# Reading a minibinder's interface with histamine N-methyltransferase

The starting design is a 76-residue minibinder that lays one of its strands alongside a strand of its target, histamine N-methyltransferase. All structures and binding outcomes here are computed, and none has been measured.

Target sequence: MTMRSLLSDHSHYVESFRLFLENSTEHQCMLEFIQKKLPGILSSIGSGKSTINILSVGGGAGEVDLQILAEVRAKYPGVVICNDVVEPSAEQISAYKERVAKTENLENIKFSWHKETSLEYESRMKASKEVKKWNFIHMIQMLYYVKDIPATIRFFHSLLEPGAKLLIILVSGKY

Starting binder sequence: MSKLLLLLLLNRERDDDDDDDDDDEFDDRDRDRDFLVILIEKPSENNGPPYARVFKLHSGGNPTFDEEYPVDEFLR

This is the structural model for those sequences.
């Protein structure tokens, strides 16, 4: 047995326990936010509209996205929702699509996936003659991967319709 | 410095403690992970300027920070 082997075993144990605690607390906090704060945030995004356009920047495998969409649907029954996802990972997009296929009550939601980073999406929109605007844009735990965070936020804010909202969530200490 | 940059730096400062006794941060302080939540709106027609609302959330608690800023100041 070597000193390196002892240190490796101890470090692995400590790191595994820390990740367990972080995941439990983080997941519980996100569920509480969606249940208790998100409905108030959604209160103005769909008033008087026949369609609500939502842009999920860094939507991953869609777990949080579908919880958000359930709240939007509950707030605005009968309104068509267009949900576009910007996500560079083909594996995450595939998992998202599987989750959608397994989820009931999505009939009023039209999904579109864009396999690109937020910067690639931004570049494509800046090159476009006409740029779609959004009623709700969210960036949940994705800004860690962005080089110029203020520029990215300013750009997506510029894509909002009047009365629309941009929601950003970051875990403390990870930025 | 913009308010956005300041808030991002403060959110990072959790790693800025020096090598003092806080290196054993495996204790209970790490169990209450906070989210930094930033909500930036555009006003509807004839409303006032857009607002950025910033607050922190942790599991089972009230927000520990909850402030609003004009968006142009926030994103400067």
């Amino acid at each position: 047995m070597t000193m390196r082997s002892l240190l490796s075993d101890h470090s692995h144990y400590v790191e595994s326990f820390r990740l367990f605690l972080e995941n439990s607390t983080e997941h519980q906090c996100m569920l509480e936010f969606i249940q208790k704060k998100l409905p108030g945030i959604l209160s103005s995004i769909g008033s008087g509209k026949s369609t609500i356009n939502i842009l999920s920047v860094g939507g991953g495998a869609g777990e949080v996205d579908l919880q958000i969409l359930a709240e939007v649907r509950a707030k605005y029954p009968g309104v068509v929702i267009c949900n576009d996802v910007v996500e560079p990972s083909a594996e995450q997009i595939s998992a998202y699509k599987e989750r959608v296929a397994k989820t009931e009550n999505l009939e009023n939601i039209k999904f579109s996936w864009h396999k690109e980073t937020s910067l690639e999406y931004e570049s494509r929109m800046k090159a476009s003659k006409e740029v779609k605007k959004w009623n709700f844009i969210h960036m949940i735990q994705m800004l860690y991967y962005v080089k110029d965070i203020p520029a990215t936020i300013r750009f997506f804010h510029s894509l909002l319709e009047p009365g629309a909202k941009l929601l950003i969530i970051l875990v403390s200490g990870k930025y | 410095m913009s308010k956005l940059l300041l808030l991002l730096l403060l959110n990072r400062e959790r790693d800025d403690d020096d090598d003092d006794d806080d290196d054993d941060e495996f204790d209970d302080r790490d169990r209450d992970r906070d989210f930094l939540v930033i909500l930036i709106e555009k006003p509807s027609e004839n409303n006032g300027p857009p607002y950025a609302r910033v607050f922190k959330l942790h599991s089972g608690g009230n927000p520990t920070f909850d402030e609003e800023y004009p968006v142009d100041e926030f994103l400067r």

The binder's first strand pairs with the target through backbone hydrogen bonds: binder Leu36, Ile38 and Ile40 meet target Leu170, Ile168 and Leu166. At one end of this strand, binder Phe35 rests against target Cys29, Met30 and their neighbors. At the other, binder Lys42 reaches the target loop that begins at Leu160. Both binder helices approach the target helix running from Ile149 to His157, while the second binder strand lies against target Phe33.

Each step mutates the running best, initially the starting design, and is compared with it.

## The helices and the loop before the strand

Step 1 introduces p.Val71Leu in the binder's second helix, and predicted binding is improved. Valine only grazes target His157, whereas leucine, one carbon longer, packs against it. Binder Pro50 also settles against His157, and binder Leu75 against target Pro150, although the first helix gives up some contacts. The extra reach plausibly seats the second helix more snugly. This variant becomes the running best.

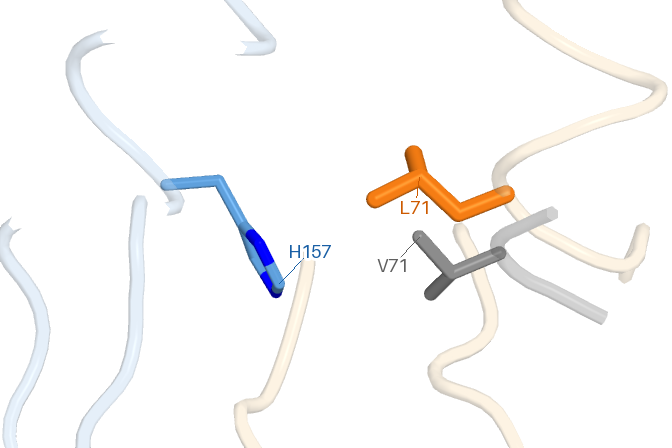
Binder p.Val71Leu beside target His157, with the old side chain in gray, the new one in orange and the target in blue. These views use one predicted model apiece and draw its polar contacts as dashes; the text follows the consensus of the predictions, so the two can differ.

Step 2 combines p.Asp19Ser and p.Glu25Arg and is predicted to be harmless. Both positions lie in the binder's long acidic loop and have no lasting target contact before or after. That may be why removing one charge and reversing another matters so little. With no improvement, neither mutation is kept.

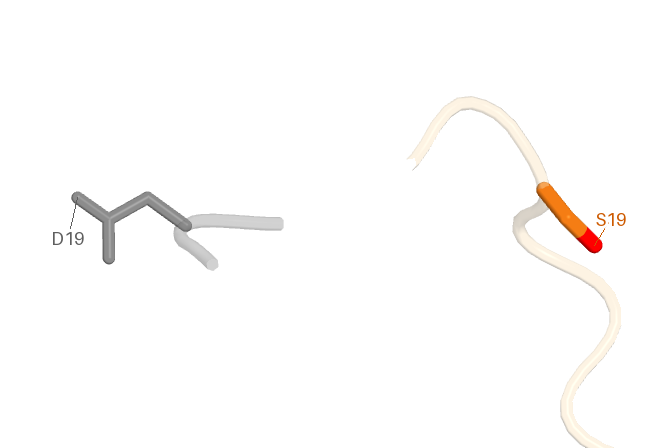
Binder p.Asp19Ser, with the old binder laid onto the new pose and no target residue near enough to draw.

Step 3, p.Leu4Val with p.Asp34His, is predicted to be helpful. Binder Asp34, just before the strand, holds target Ser172 through the backbone alone. Histidine keeps that link, adds hydrogen bonding and packs against the serine, as suits a polar ring. In the first helix, Leu4 has no stable contact by this point, and valine only brushes target Ile149, Pro150 and Ile153. Nearby, binder Leu8 gains packing on target Ile149 and Leu170. Histidine offers the more visible explanation, but neither mutation is tested alone. Both enter the running best.

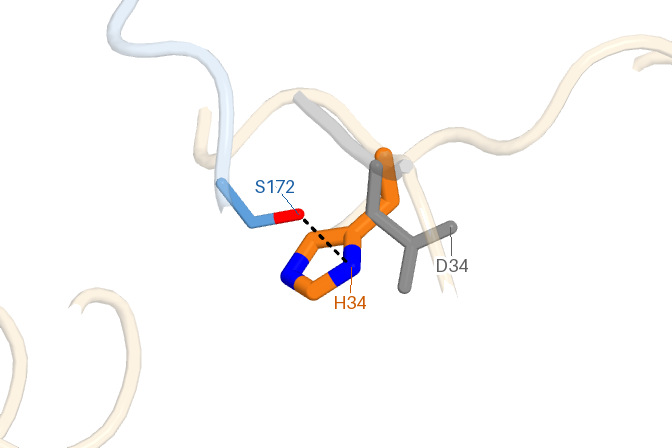
Binder p.Asp34His beside target Ser172.

## The ends of the strand and the second helix

In step 4, p.Phe35Asn and p.Ser44Asp leave predicted binding unchanged. Binder Phe35 covers target Glu26, Cys29, Met30, Ile169 and Val171. Asparagine retains only the Ile169 packing, but hydrogen-bonds to target Gln141 and the Glu26 backbone, which may offset the lost nonpolar surface. Binder position 44 skims target Pro162 and Gly163 with either residue. The pair is set aside.

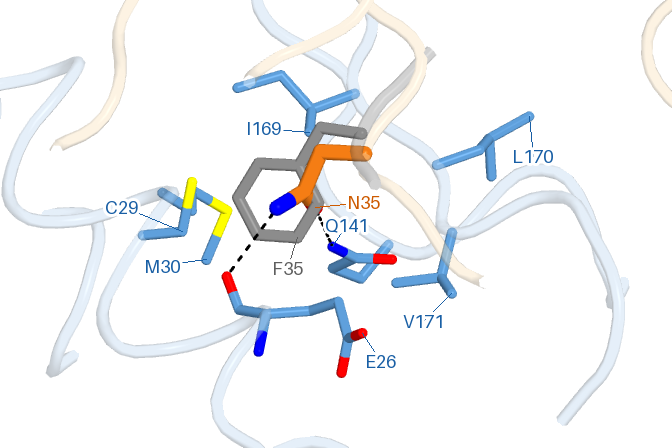
Binder p.Phe35Asn among target residues including Glu26, Cys29, Met30, Gln141 and Ile169.

Step 5 brings p.Asp15Glu and p.Leu75Phe, and predicted binding is reduced. Binder position 15, in the first helix, makes no consistent contact as either acid. Leu75, in the second helix, packs against target Pro150, Ile153 and Arg154, and its backbone hydrogen-bonds to Arg154. Phenylalanine loses that bond and the Pro150 contact, while binder Glu41 and Lys42 lose hydrogen bonds to target His157. The rigid ring may fit poorly here, though its effect is not isolated. The running best stands.

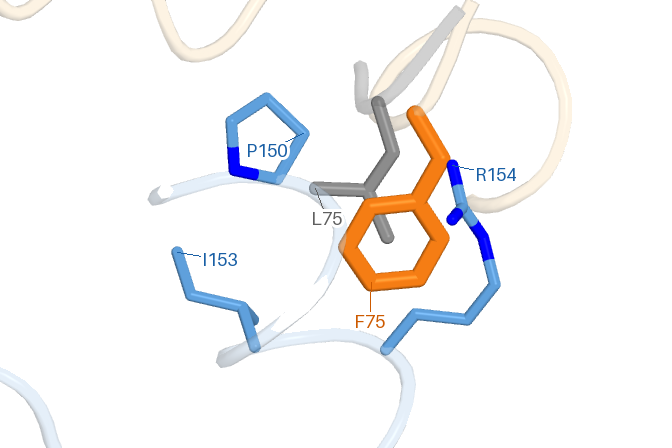
Binder p.Leu75Phe against target Pro150, Ile153 and Arg154.

Step 6 pairs p.Lys42Asn with p.Leu71Thr and is predicted to be severely harmful. The long binder lysine lies along target His157, Leu160, Glu161 and Pro162, hydrogen-bonding to the backbones of His157 and Leu160. The shorter asparagine keeps the backbone pairing and bonds to Leu160 and Glu161, but lets go of His157 and Pro162. Binder Thr71 still touches His157, yet the Pro50 and Leu75 contacts gained in step 1 disappear. Shortening both side chains probably loosens this region, with the share of each unknown. Both mutations are dropped.

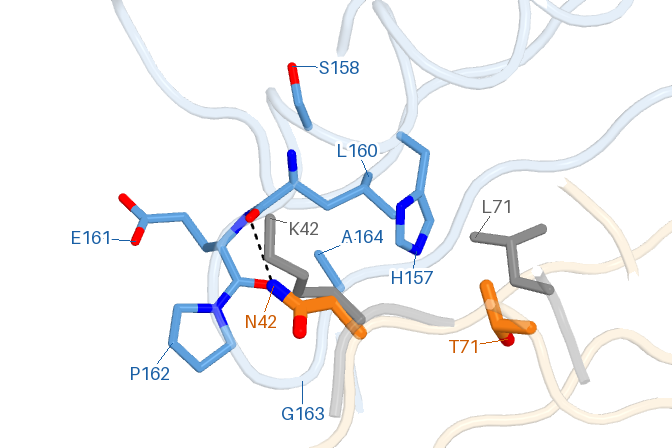
Binder p.Lys42Asn and p.Leu71Thr around target His157 and the Leu160 to Ala164 segment.

## Around the edges of the paired strands

Predicted binding is unchanged in step 7, which makes p.Arg33Lys and p.Gly60His in the binder's loops. Arg33 forms a salt bridge with target Glu22, while lysine instead rests on target Thr25. The backbone of binder Gly60 hydrogen-bonds to target Glu32, and histidine finds no regular partner. These polar links may be worth little because water competes for them. Neither change is retained.

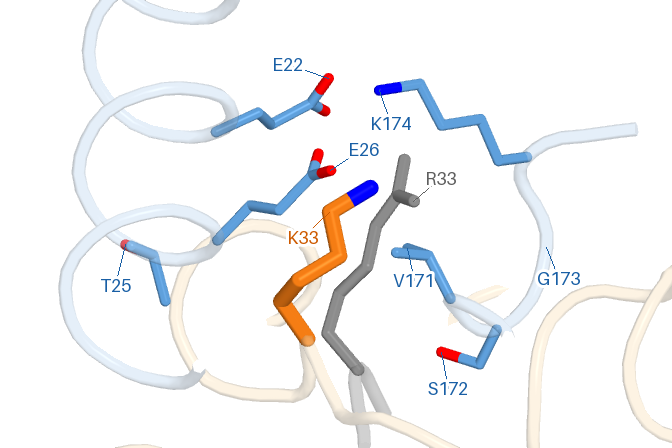
Binder p.Arg33Lys near target Glu22, Thr25 and Glu26.

The mutations of step 8, p.Asn11Trp and p.Pro63Leu, are together predicted to be harmless. In the binder's first helix, tryptophan lies against target Ser172 just as asparagine does. Leucine at binder loop position 63 adds packing on target Phe33 and Lys37, where proline has no dependable contact in the running best. However, binder Arg33 loses its salt bridge and His34 its side-chain hydrogen bond, so gains and losses may cancel. The variant is not adopted.

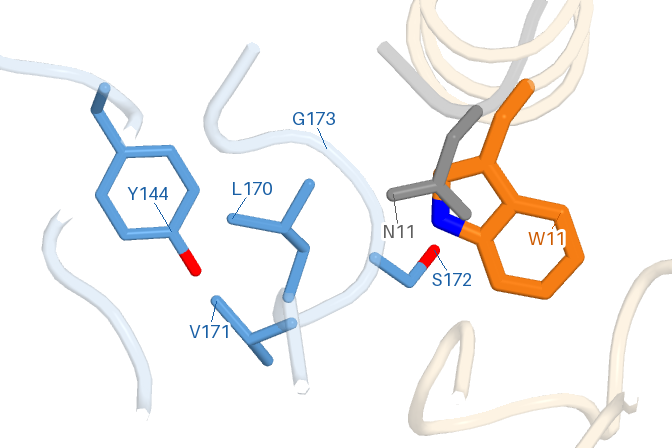
Binder p.Asn11Trp near target Tyr144, Ser172 and Gly173.

Step 9 applies p.Asp15Asn and p.Leu75Ile, with no real change in predicted binding. Binder Asn15 merely grazes target Gly173. Binder Ile75 reproduces leucine's packing on target Pro150, Ile153 and Arg154 and keeps the backbone hydrogen bond. Set beside step 5, this suggests that a branched aliphatic side chain fits here more readily than a ring. The running best keeps Asp15 and Leu75.

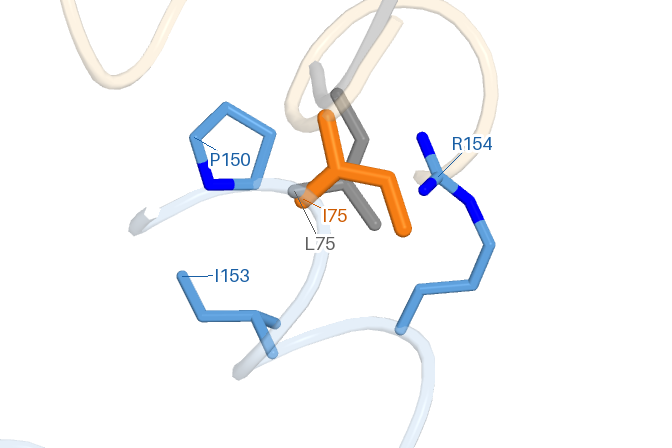
Binder p.Leu75Ile against target Pro150, Ile153 and Arg154.

For step 10, p.Asp24Asn with p.Phe35Leu, the prediction is again harmless. Binder position 24 stays out of contact in the acidic loop. Binder Leu35 keeps target Cys29, Met30 and Ile169, and picks up Phe33 while losing Glu26 and Val171. As in step 4, the site appears not to need an aromatic ring. Nothing is carried forward.

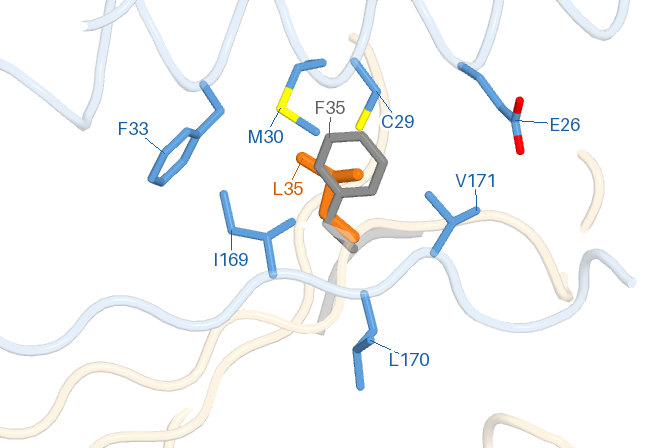
Binder p.Phe35Leu among target residues including Cys29, Met30, Phe33 and Ile169.

Step 11 tests p.Ser44Asp alone, and predicted binding holds level. Both binder residues make only glancing contact with target Pro162 and Gly163, although binder Lys42 loses its hydrogen bond to target Leu160. Since this mutation is neutral by itself, the asparagine of step 4 was probably close to neutral too. Serine stays.

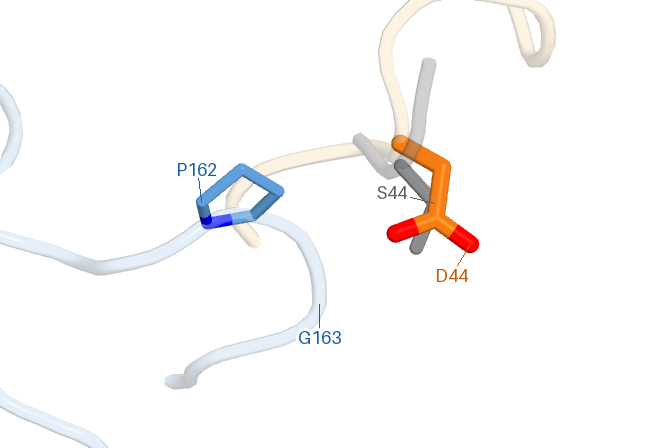
Binder p.Ser44Asp beside target Pro162 and Gly163.

In step 12, p.Ser59Lys is predicted to be harmless. The binder's loop serine scarcely reaches target Cys29 and Glu32, while lysine extends to Thr25 and Gln28, hydrogen-bonding to the latter. Binder His34 meanwhile loses its side-chain bond to target Ser172. That trade, or the cost of pinning down a flexible lysine, may explain the lack of gain. The mutation is left out.

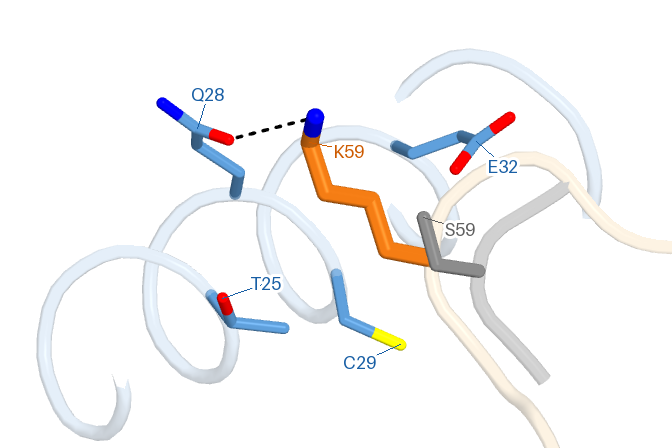
Binder p.Ser59Lys near target Thr25, Gln28, Cys29 and Glu32.

Step 13 reverses a charge with p.Asp15Arg, and predicted binding is unchanged. Neither binder side chain holds on to the target, and the small contact shifts elsewhere have no evident link to the mutation. Position 15 seems indifferent to charge, which points suspicion toward Phe75 in step 5. Aspartate remains.

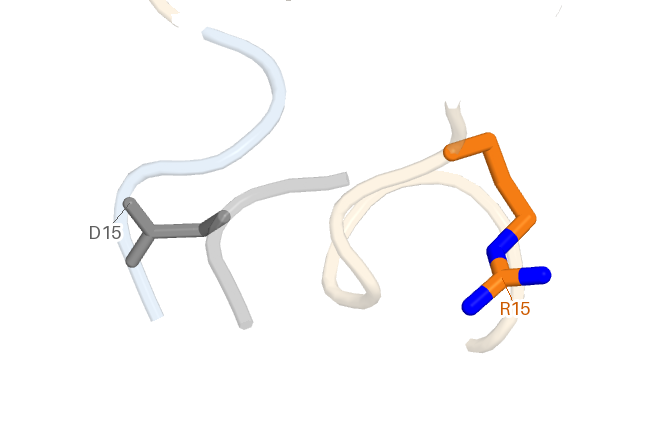
Binder p.Asp15Arg, with the old binder laid onto the new pose and no target residue within drawing range.

## The middle of the strands

Step 14 introduces p.Ile38Glu and p.Leu57Phe, and predicted binding is sharply reduced. In the running best, binder Ile38 pairs with and packs against target Ile168, and binder Leu57 lies on target Phe33 and Lys37. The variant cannot be placed reliably, so its contacts are unknown. Burying a charge beside Ile168 would be costly, and a ring at position 57 could crowd the target helix, but both explanations are inferences. The pair is discarded.

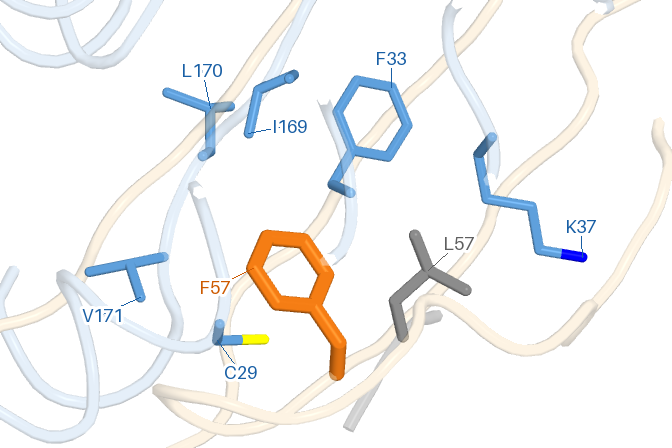
Binder p.Leu57Phe laid onto the earlier design's pose, near target Cys29, Phe33 and Lys37.

Step 15, p.Ile38Leu with p.Ile40Ala, is predicted to be harmful. Binder Leu38 preserves both the pairing and the packing with target Ile168. Binder Ala40 keeps its backbone bond to target Leu166 but loses isoleucine's packing on Leu166 and His157. The vacated space is the likelier cause, although leucine's weaker preference for strands could contribute. The running best is unaltered.

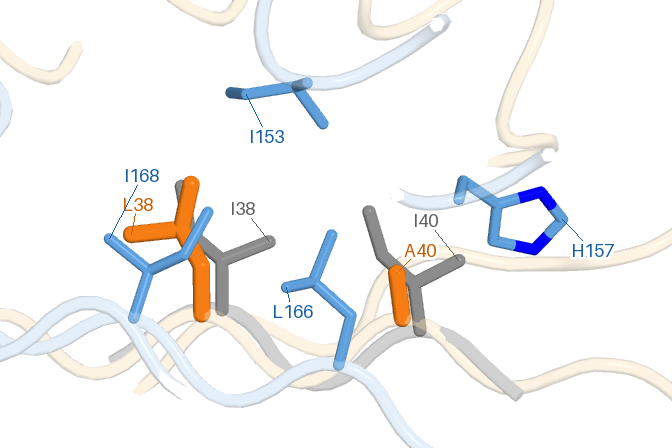
Binder p.Ile40Ala and p.Ile38Leu against target Ile153, His157, Leu166 and Ile168.

## The whole interface

The best design overall comes from step 3 and carries p.Leu4Val, p.Asp34His and p.Val71Leu. Its predicted binding is improved over the start, and its interface is modelled with confidence.

Final binder sequence: MSKVLLLLLLNRERDDDDDDDDDDEFDDRDRDRHFLVILIEKPSENNGPPYARVFKLHSGGNPTFDEEYPLDEFLR

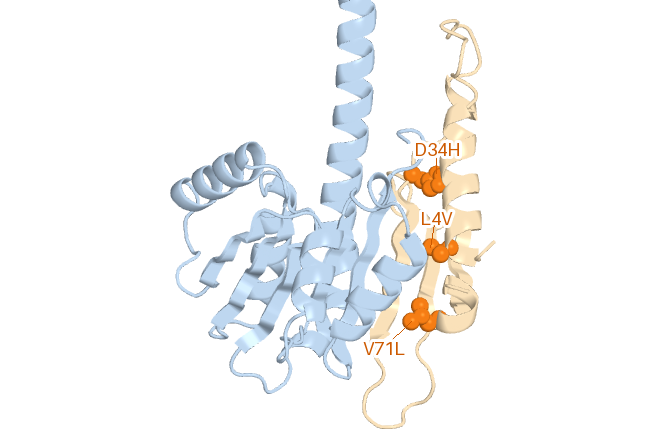
The final complex, with the target in pale blue, the binder in pale orange and the side chains that differ from the start as orange spheres.

The predictions favor a binder strand paired along target Leu166 to Leu170, with bulky aliphatic side chains at binder positions 38 and 40. They also favor close packing around target His157, supplied by binder Ile40, the long Lys42 and Leu71. Leucine or isoleucine suits position 75, leucine serves at 57, and His34 fits against target Ser172, though its benefit is seen only together with Val4.

Binder position 35 accepts aromatic, aliphatic or amide side chains, and the tested changes in the acidic loop and at positions 33, 44, 59, 60 and 63 bring no predicted gain. The changes to avoid, each seen only as part of a pair, are a charge at 38, alanine at 40, shorter polar residues at 42 and 71, and aromatic rings at 57 and 75.